Interviewer: What chemical problem does this site pose for an antibody?

Designer: The target, a carrier domain-containing protein from Actinomycetota, presents hydrophobic side chains among aspartates and arginines, spread over helices and loops. A binder has to cover the greasy parts while accommodating charges of both signs.

Interviewer: The target sequence is: MRQVPADEAIEFLYEISPVPRIGPDTRFGELGLDSLAVIEWIRHLEDQLGVDLDVRGIDFRDFGHYSVAKVLDILHEHVVPA

The starting heavy-chain and light-chain variable domains are: VH: QVQLVQSGAEVKKPGSSVKVSCKASGYTFTDYEMHWVRQAPGQGLEWIGYILAYVGTTEYNQKFKDKATITADESTNTAYMELSSLRSEDTAVYYCARDHDGFDYWGQGTLVTVSS VL: DIQMTQSPSTLSASVGDRVTITCSASSSVNTVHWYQQKPGKAPKLLIYTTSKLQSGVPARFSGSGSGTEFTLTISSLQPDDFATYYCHQDSPSSSTFGQGTKVEVK

Structure prediction before any mutation:
């Protein structure tokens, strides 16, 4: 089972977020991402890592209160076993 | 060419339920929130709730949490809103609307009339 | 819930007038959207994200504001602009609309 690497996930956030500094401790809600941008980020992670994520039941509005690191932990728990 | 086409007008008795459909075309249905808004005769707009089909989650206006149920069918690109325990004050036009930096596309509206 | 209060509720105006509609939020909101609605029709998005003009909307429409106070301005009212206008917030809280402002012939 492949983990979602924080460094690679954060690199793509720089491409889609207007925020100039993003790290694992950055609050996800500060990234200025709408639902479509979050979907594109998740799809990018799936493609880069060769994994499928079961996103059903994830509430993107909840992400706003979490750090980027915590959001990645949540996504990792949703990786579909091979 | 984005279109939202809603089901036709309904006349219902108090205590019954109704299910309004909203068929989307011209865009990737799962990737945009679908909202429901009502407008009682001569009144303003009132937000009911939404679904984001990509994740299958919903959010509701507290006023409508026990009244409305919003669902989506990805295979037909159709959102649904079911209203339960209908009362005369539920008489309104019900709209679906796509959210993309505001509600940029709206259905034509579905009149639901509740009368004894 | 954040309440959005529009002023005035009704506005009488003539073609060529400068029209200003205000929307006050009960607490700070990030952005406001504006809609036009004519009788028997669905609302139409005019202004999104406070100040951005939706495609196909005439340049005489503009929006501004921040925090709790927002405005829609029609620089020179045209016959097609007699309608009801709604403001709408969707961030940071659940969507709410203002009660509407009817712009009618003087």
């Amino acid at each position: 089972m492949r983990q979602v690497p924080a460094d690679e996930a954060i690199e793509f956030l720089y491409e889609i977020s207007p925020v100039p500094r993003i790290g694992p401790d950055t609050r996800f809600g500060e990234l200025g991402l709408d639902s479509l941008a979050v979907i594109e980020w998740i799809r990018h992670l799936e493609d880069q890592l060769g994994v499928d994520l079961d996103v059903r039941g994830i509430d993107f509005r909840d992400f706003g209160h979490y750090s980027v690191a915590k959001v990645l932990d949540i996504l990792h728990e949703h990786v579909v076993p091979a | 060419q984005v279109q939202l086409v809603q089901s036709g007008a309904e006349v219902k008795k108090p205590g019954s339920s109704v299910k309004v459909s909203c068929k989307a075309s011209g865009y990737t249905f799962t990737d945009y929130e679908m909202h429901w808004v009502r407008q009682a005769p001569g009144q303003g707009l009132e937000w009911i709730g939404y679904i984001l089909a990509y994740v299958g989650t919903t959010e509701y206006n507290q006023k409508f949490k026990d009244k409305a149920t919003i669902t989506a069918d990805e295979s037909t690109n159709t959102a649904y809103m079911e209203l339960s325990s209908l009362r005369s004050e539920d008489t309104a036009v019900y709209y679906c609307a796509r959210d993309h930096d505001g509600f940029d596309y709206w259905g034509q509206g579905t009149l639901v009339t509740v009368s004894s | 819930d954040i309440q959005m209060t529009q002023s005035p509720s009704t506005l009488s105006a003539s073609v060529g007038d400068r029209v200003t509609i205000t929307c006050s939020a009960s607490s700070s909101v990030n952005t406001v959207h504006w809609y036009q609605q004519k009788p028997g029709k669905a609302p139409k998005l005019l202004i999104y994200t406070t100040s951005k003009l939706q495609s196909g909307v005439p340049a005489r429409f503009s929006g501004s504001g921040s925090g709790t106070e927002f405005t829609l301005t029609i620089s020179s009212l045209q016959p097609d602009d007699f309608a009801t206008y709604y403001c709408h917030q969707d961030s940071p809280s659940s969507s709410t609309f203002g009660q509407g402002t009817k712009v009618e012939v003087k």

How should I read the results?

Designer: All structures and outcomes here are computed, not measured. Numbering is sequential along each chain, not by an antibody scheme.

Interviewer: The first candidate changes heavy-chain threonine 30 to phenylalanine. How does it fare?

Designer: It ranks far worse than the start. Thr30 only grazes target Ile39 and Arg43, and with phenylalanine the complex cannot be modelled confidently. The ring may be too bulky for this edge.

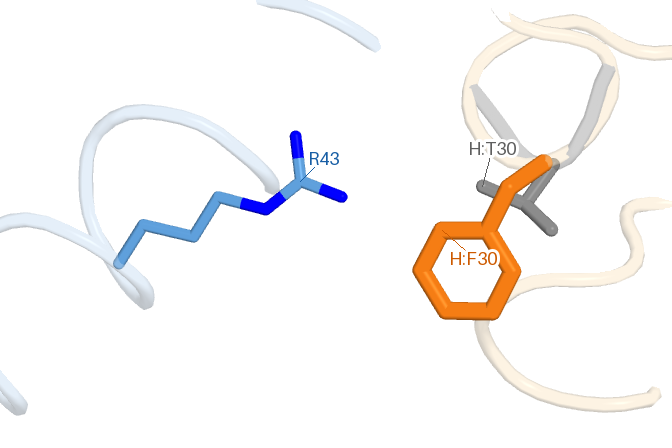
Heavy-chain threonine 30 (gray) to phenylalanine (orange), overlaid on the earlier pose, with target Arg43 in blue. Throughout, dashed lines are the polar contacts of just the one model drawn; a bond that most other predictions lack is treated as absent in the text.

Interviewer: What about heavy-chain glutamate 33 to valine?

Designer: That is predicted to diminish binding sharply. Glu33 hydrogen-bonds to target Ser35 and forms a salt bridge with target Arg61. Valine's side chain can do neither, and no reliable pose emerges.

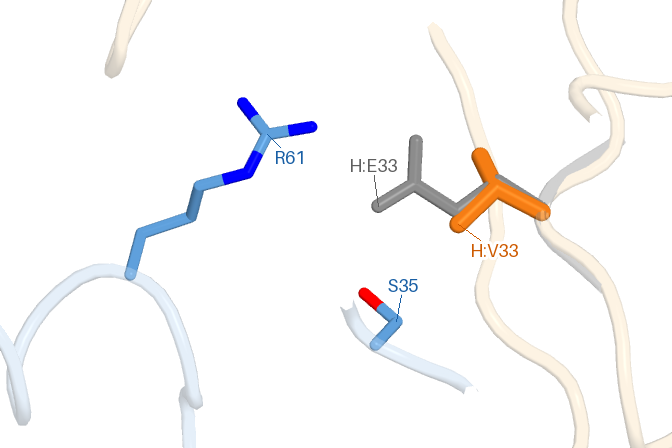
Heavy-chain glutamate 33 to valine, overlaid on the earlier pose beside target Ser35 and Arg61.

Interviewer: And heavy-chain glutamate 59 to lysine?

Designer: This candidate ranks better and becomes the working design. Glutamate pairs with target Arg61, whereas lysine lies against that arginine and forms a salt bridge with target Asp59. With heavy-chain Glu33 already serving the arginine, a positive charge may make better use of the neighbouring acids.

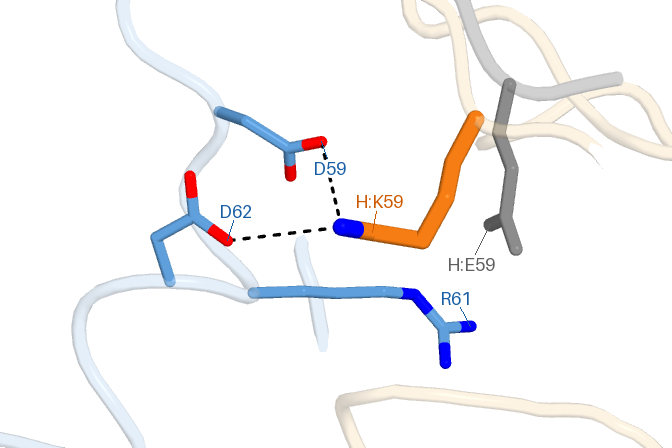
Heavy-chain glutamate 59 to lysine, with target Asp59, Arg61 and Asp62.

Interviewer: How does heavy-chain tyrosine 32 to threonine compare?

Designer: It ranks worse. Tyrosine rests against target Leu36, which threonine hardly reaches, and the pose shifts. The leucine probably needs the ring's broad surface.

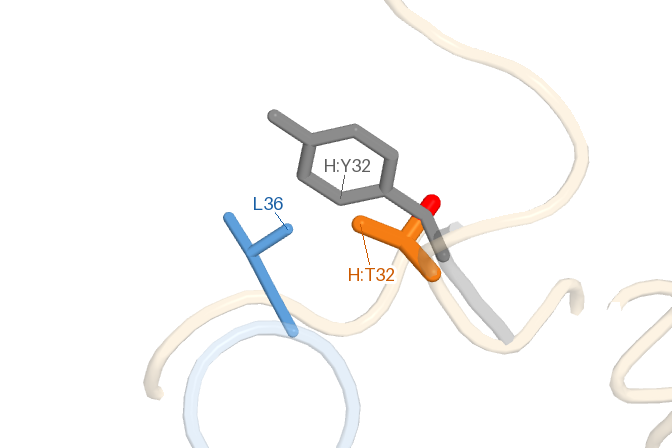
Heavy-chain tyrosine 32 to threonine, beside target Leu36.

Interviewer: What happens with heavy-chain valine 55 to arginine?

Designer: The candidate ranks far worse. Valine nestles against target Val55, Ile58 and Phe60, with a backbone-to-backbone hydrogen bond to target Gly57. Arginine leaves the pose uncertain, plausibly because a long, charged side chain suits that hydrophobic cluster poorly.

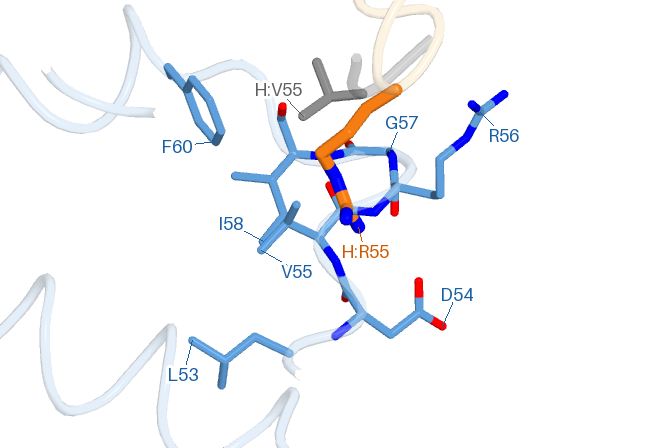
Heavy-chain valine 55 to arginine, overlaid on the earlier pose near target Val55, Gly57, Ile58 and Phe60.

Interviewer: And heavy-chain aspartate 99 to asparagine?

Designer: This replacement is predicted to boost binding, and joins Lys59 in the working design. Both residues merely brush target Arg61, so the contacts do not explain the gain. Chemically, it removes a negative charge while preserving size.

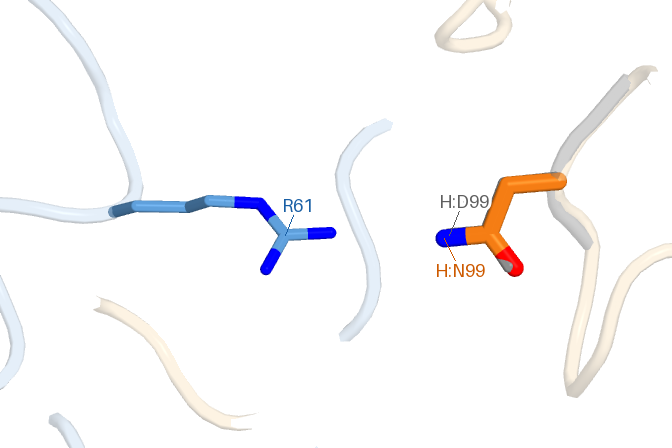
Heavy-chain aspartate 99 to asparagine, near target Arg61.

Interviewer: On that background, what does heavy-chain valine 55 to arginine do?

Designer: Again it ranks far worse. Valine's fit against target Val55, Ile58 and Phe60 gives way to no dependable arrangement, suggesting the same mismatch.

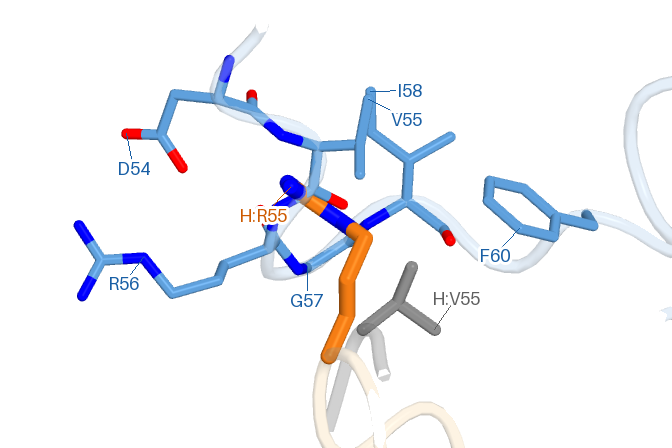
Heavy-chain valine 55 to arginine, superimposed on the earlier pose by target Val55, Arg56, Ile58 and Phe60.

Interviewer: What about heavy-chain valine 55 to proline?

Designer: Proline is predicted to diminish binding greatly, and its complex is uncertain. It lacks a backbone NH and constrains the loop, which could disturb both valine's packing and the backbone pairing with target Gly57.

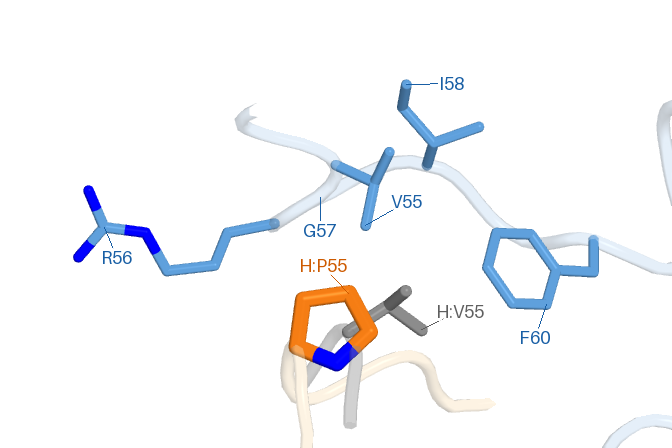
Heavy-chain valine 55 to proline, overlaid on the earlier pose near target Val55, Gly57, Ile58 and Phe60.

Interviewer: And heavy-chain valine 55 to isoleucine?

Designer: Even this ranks far worse, with no trustworthy pose. Isoleucine keeps valine's hydrophobicity and branching but adds a carbon, so space against target Val55, Ile58 and Phe60 may be tight.

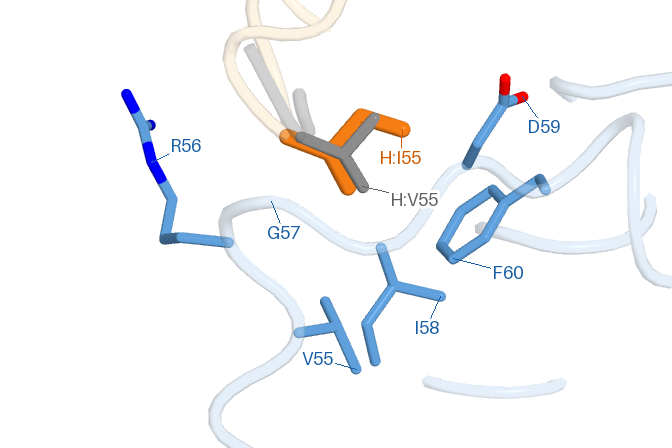
Heavy-chain valine 55 to isoleucine, with target Val55, Gly57, Ile58 and Phe60.

Interviewer: How does heavy-chain tyrosine 50 to proline fare?

Designer: It ranks far worse. In the working design, Tyr50 hydrogen-bonds to target Asp59 and leans on target Arg61. The proline candidate cannot be placed confidently. It has no side-chain hydrogen-bonding group there, and its backbone may be distorted.

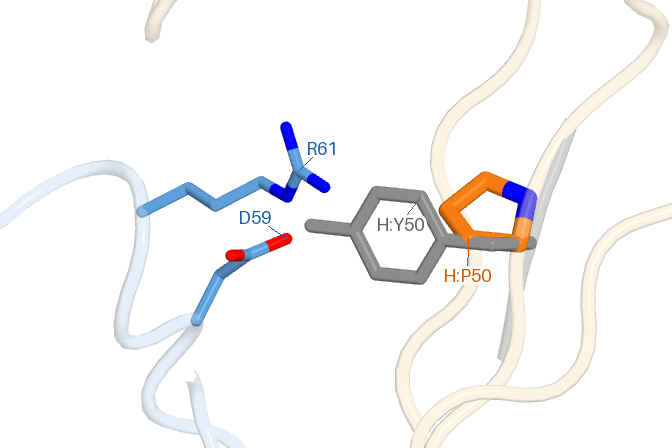
Heavy-chain tyrosine 50 to proline, overlaid on the earlier pose beside target Asp59 and Arg61.

Interviewer: What of heavy-chain tyrosine 32 to lysine?

Designer: Lysine is predicted to diminish binding severely, and yields no convincing complex. A flexible, charged chain is presumably a poor substitute for a ring against target Leu36.

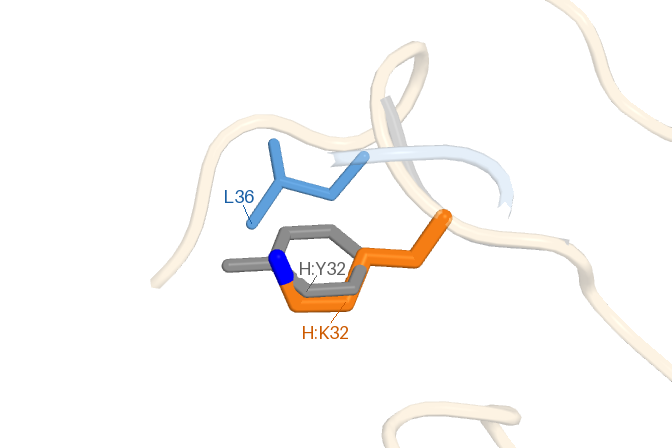
Heavy-chain tyrosine 32 to lysine, overlaid on the earlier pose beside target Leu36.

Interviewer: And heavy-chain tyrosine 50 to asparagine?

Designer: It ranks about the same, so tyrosine stays. Asparagine hydrogen-bonds to target Arg61 instead of target Asp59. Meanwhile, heavy-chain Leu52 gains packing against that arginine, and heavy-chain Thr57 a hydrogen bond to that aspartate. However, light-chain Asp90 and Ser91 lose their bonds to the arginine, and heavy-chain Tyr54 leaves target Phe60. Gains and losses seem to cancel.

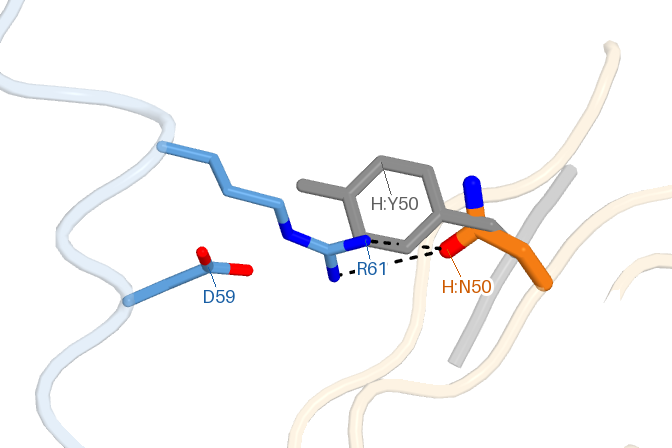
Heavy-chain tyrosine 50 to asparagine, with target Asp59 and Arg61.

Interviewer: What does heavy-chain aspartate 101 to phenylalanine do?

Designer: It ranks far better and enters the working design. Aspartate sits close to target Asp34, negative against negative, whereas phenylalanine packs against it. Exchanging repulsion for surface contact is the likely benefit.

Elsewhere, new hydrogen bonds involving backbone link heavy-chain Asp31 to target Ser35, and heavy-chain Ala53 and Tyr54 to target Arg56. Heavy-chain Glu33 loses its contacts with the serine, and heavy-chain Lys59 its salt bridge to target Asp59.

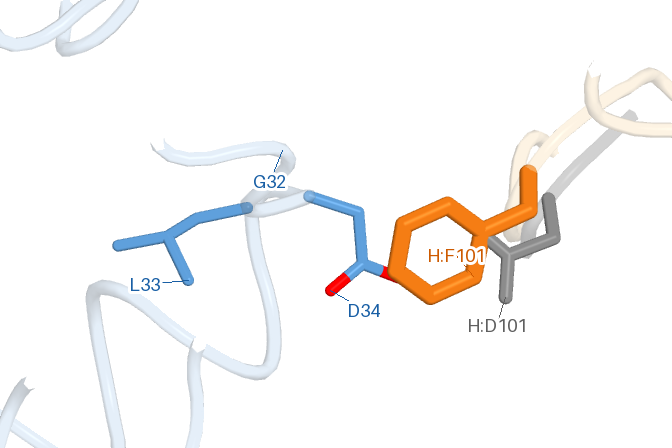
Heavy-chain aspartate 101 to phenylalanine, with target Gly32, Leu33 and Asp34.

Interviewer: How about heavy-chain glutamate 33 to glutamine?

Designer: This is predicted to diminish binding steeply, and the pose becomes unreliable. Glutamine has nearly glutamate's shape but cannot form its salt bridge with target Arg61. Together with the valine result, that suggests the charge itself matters.

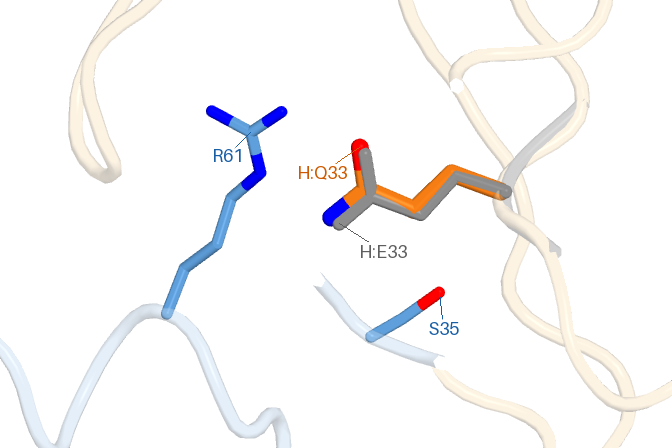
Heavy-chain glutamate 33 to glutamine, overlaid on the earlier pose near target Ser35 and Arg61.

Interviewer: And heavy-chain tyrosine 32 to glycine?

Designer: Glycine ranks far worse. Where tyrosine covers target Leu36, glycine only skims it and target Ser35. Heavy-chain His100 picks up contact with the leucine, but among other rearrangements, heavy-chain Tyr50 and Thr57 lose their hydrogen bonds to target Asp59. The new contacts apparently cannot replace the ring.

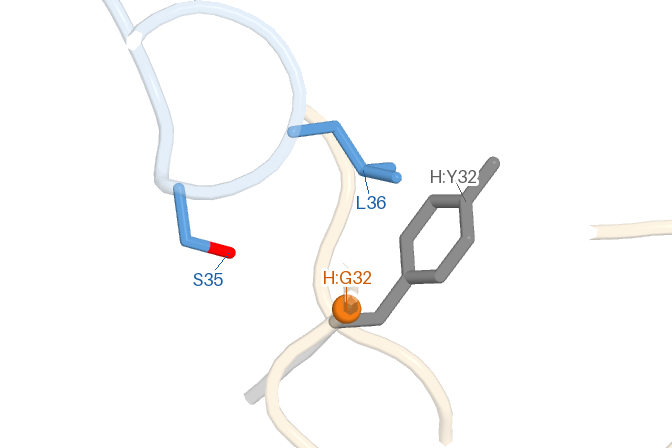
Heavy-chain tyrosine 32 to glycine, with target Ser35 and Leu36.

Interviewer: What happens with heavy-chain valine 55 to alanine?

Designer: It ranks worse. The backbone bond to target Gly57 survives, but packing against target Val55, Ile58 and Phe60 disappears, as do the neighbouring hydrogen bonds to target Arg56. Alanine seems small enough to fit but too small to fill the space.

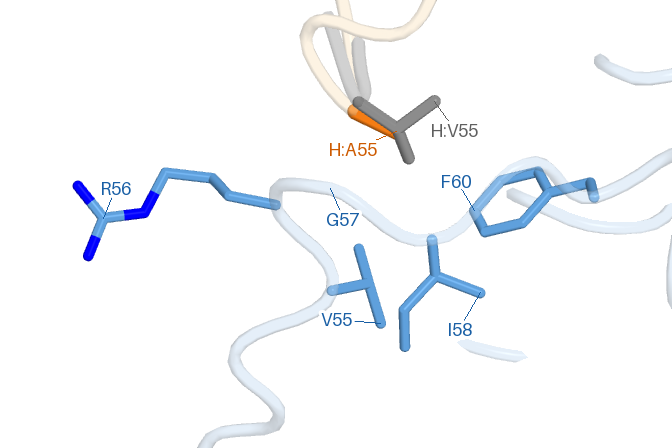
Heavy-chain valine 55 to alanine, with target Val55, Arg56, Gly57, Ile58 and Phe60.

Interviewer: And heavy-chain threonine 57 to alanine?

Designer: That replacement is predicted to diminish binding greatly. Threonine lies along target Gly57, Ile58 and Asp59 and hydrogen-bonds to the aspartate, while alanine keeps only packing against the aspartate. Heavy-chain Ala53 and Tyr54 also lose their bonds to target Arg56, so threonine may help align the whole loop.

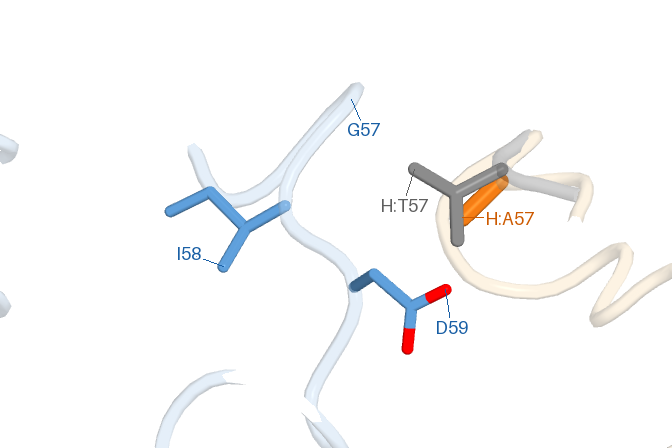
Heavy-chain threonine 57 to alanine, with target Gly57, Ile58 and Asp59.

Interviewer: How does heavy-chain threonine 30 to tyrosine compare?

Designer: The candidate ranks worse. A faint contact with target Ile39 becomes a faint one with target Arg43. Target Ser35 regains heavy-chain Glu33 but loses contacts with heavy-chain Asp31 and Leu52, and heavy-chain Ala53 loses its bond to target Arg56. The ring appears to disturb its neighbours while adding little.

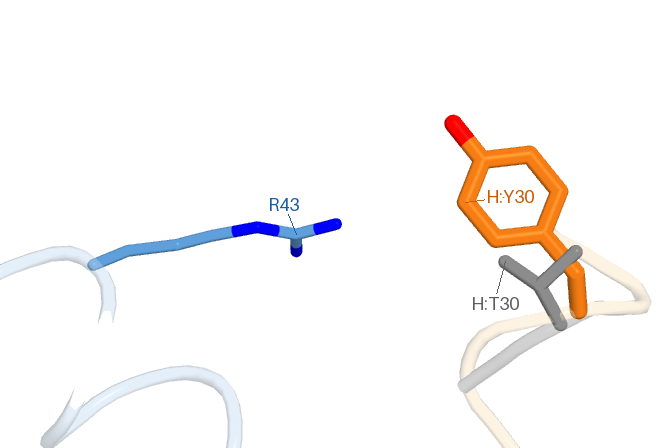
Heavy-chain threonine 30 to tyrosine, near target Arg43.

Interviewer: Which design comes out best overall?

Designer: The one combining heavy-chain glutamate 59 to lysine, aspartate 99 to asparagine and aspartate 101 to phenylalanine. It ranks far better than the start and has a confidently predicted interface.

Its sequence is: VH: QVQLVQSGAEVKKPGSSVKVSCKASGYTFTDYEMHWVRQAPGQGLEWIGYILAYVGTTKYNQKFKDKATITADESTNTAYMELSSLRSEDTAVYYCARNHFGFDYWGQGTLVTVSS VL: DIQMTQSPSTLSASVGDRVTITCSASSSVNTVHWYQQKPGKAPKLLIYTTSKLQSGVPARFSGSGSGTEFTLTISSLQPDDFATYYCHQDSPSSSTFGQGTKVEVK

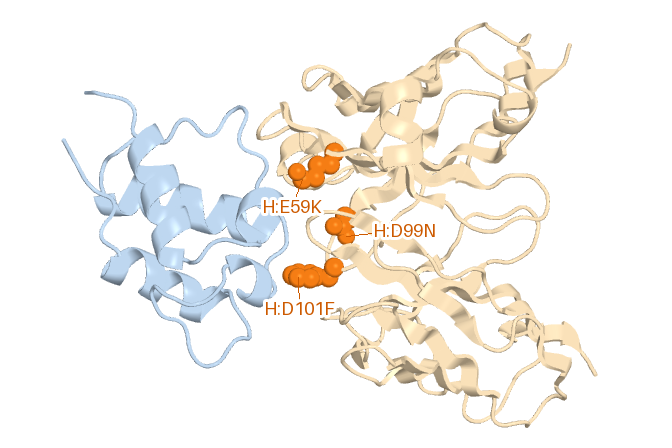
The whole final complex, target pale blue and binder pale orange, with side chains that differ from the start as orange spheres.

Interviewer: So what does this target want from a binder?

Designer: The predictions favor closely fitted hydrophobic contacts: heavy-chain Val55 against target Val55, Ile58 and Phe60, and the heavy-chain Tyr32 ring against target Leu36. Heavy-chain Thr57 supplies both packing and a hydrogen bond along the target loop.

They also favor charge matched locally. Target Arg61 pairs with heavy-chain Glu33 and light-chain Asp90, and target Arg43 with heavy-chain Asp31. Other heavy-chain positions do better without an acid: lysine at 59, which ends up paired with target Asp62, neutral asparagine at 99, and especially phenylalanine at 101, against target Asp34. Heavy-chain position 50 accepts tyrosine or asparagine, both able to hydrogen-bond.

On the heavy chain, the predictions argue against aromatic bulk at 30, losing the ring at 32, neutralizing 33, proline at 50, changing valine's size or shape at 55, trimming 57, and placing a negative charge beside target Asp34.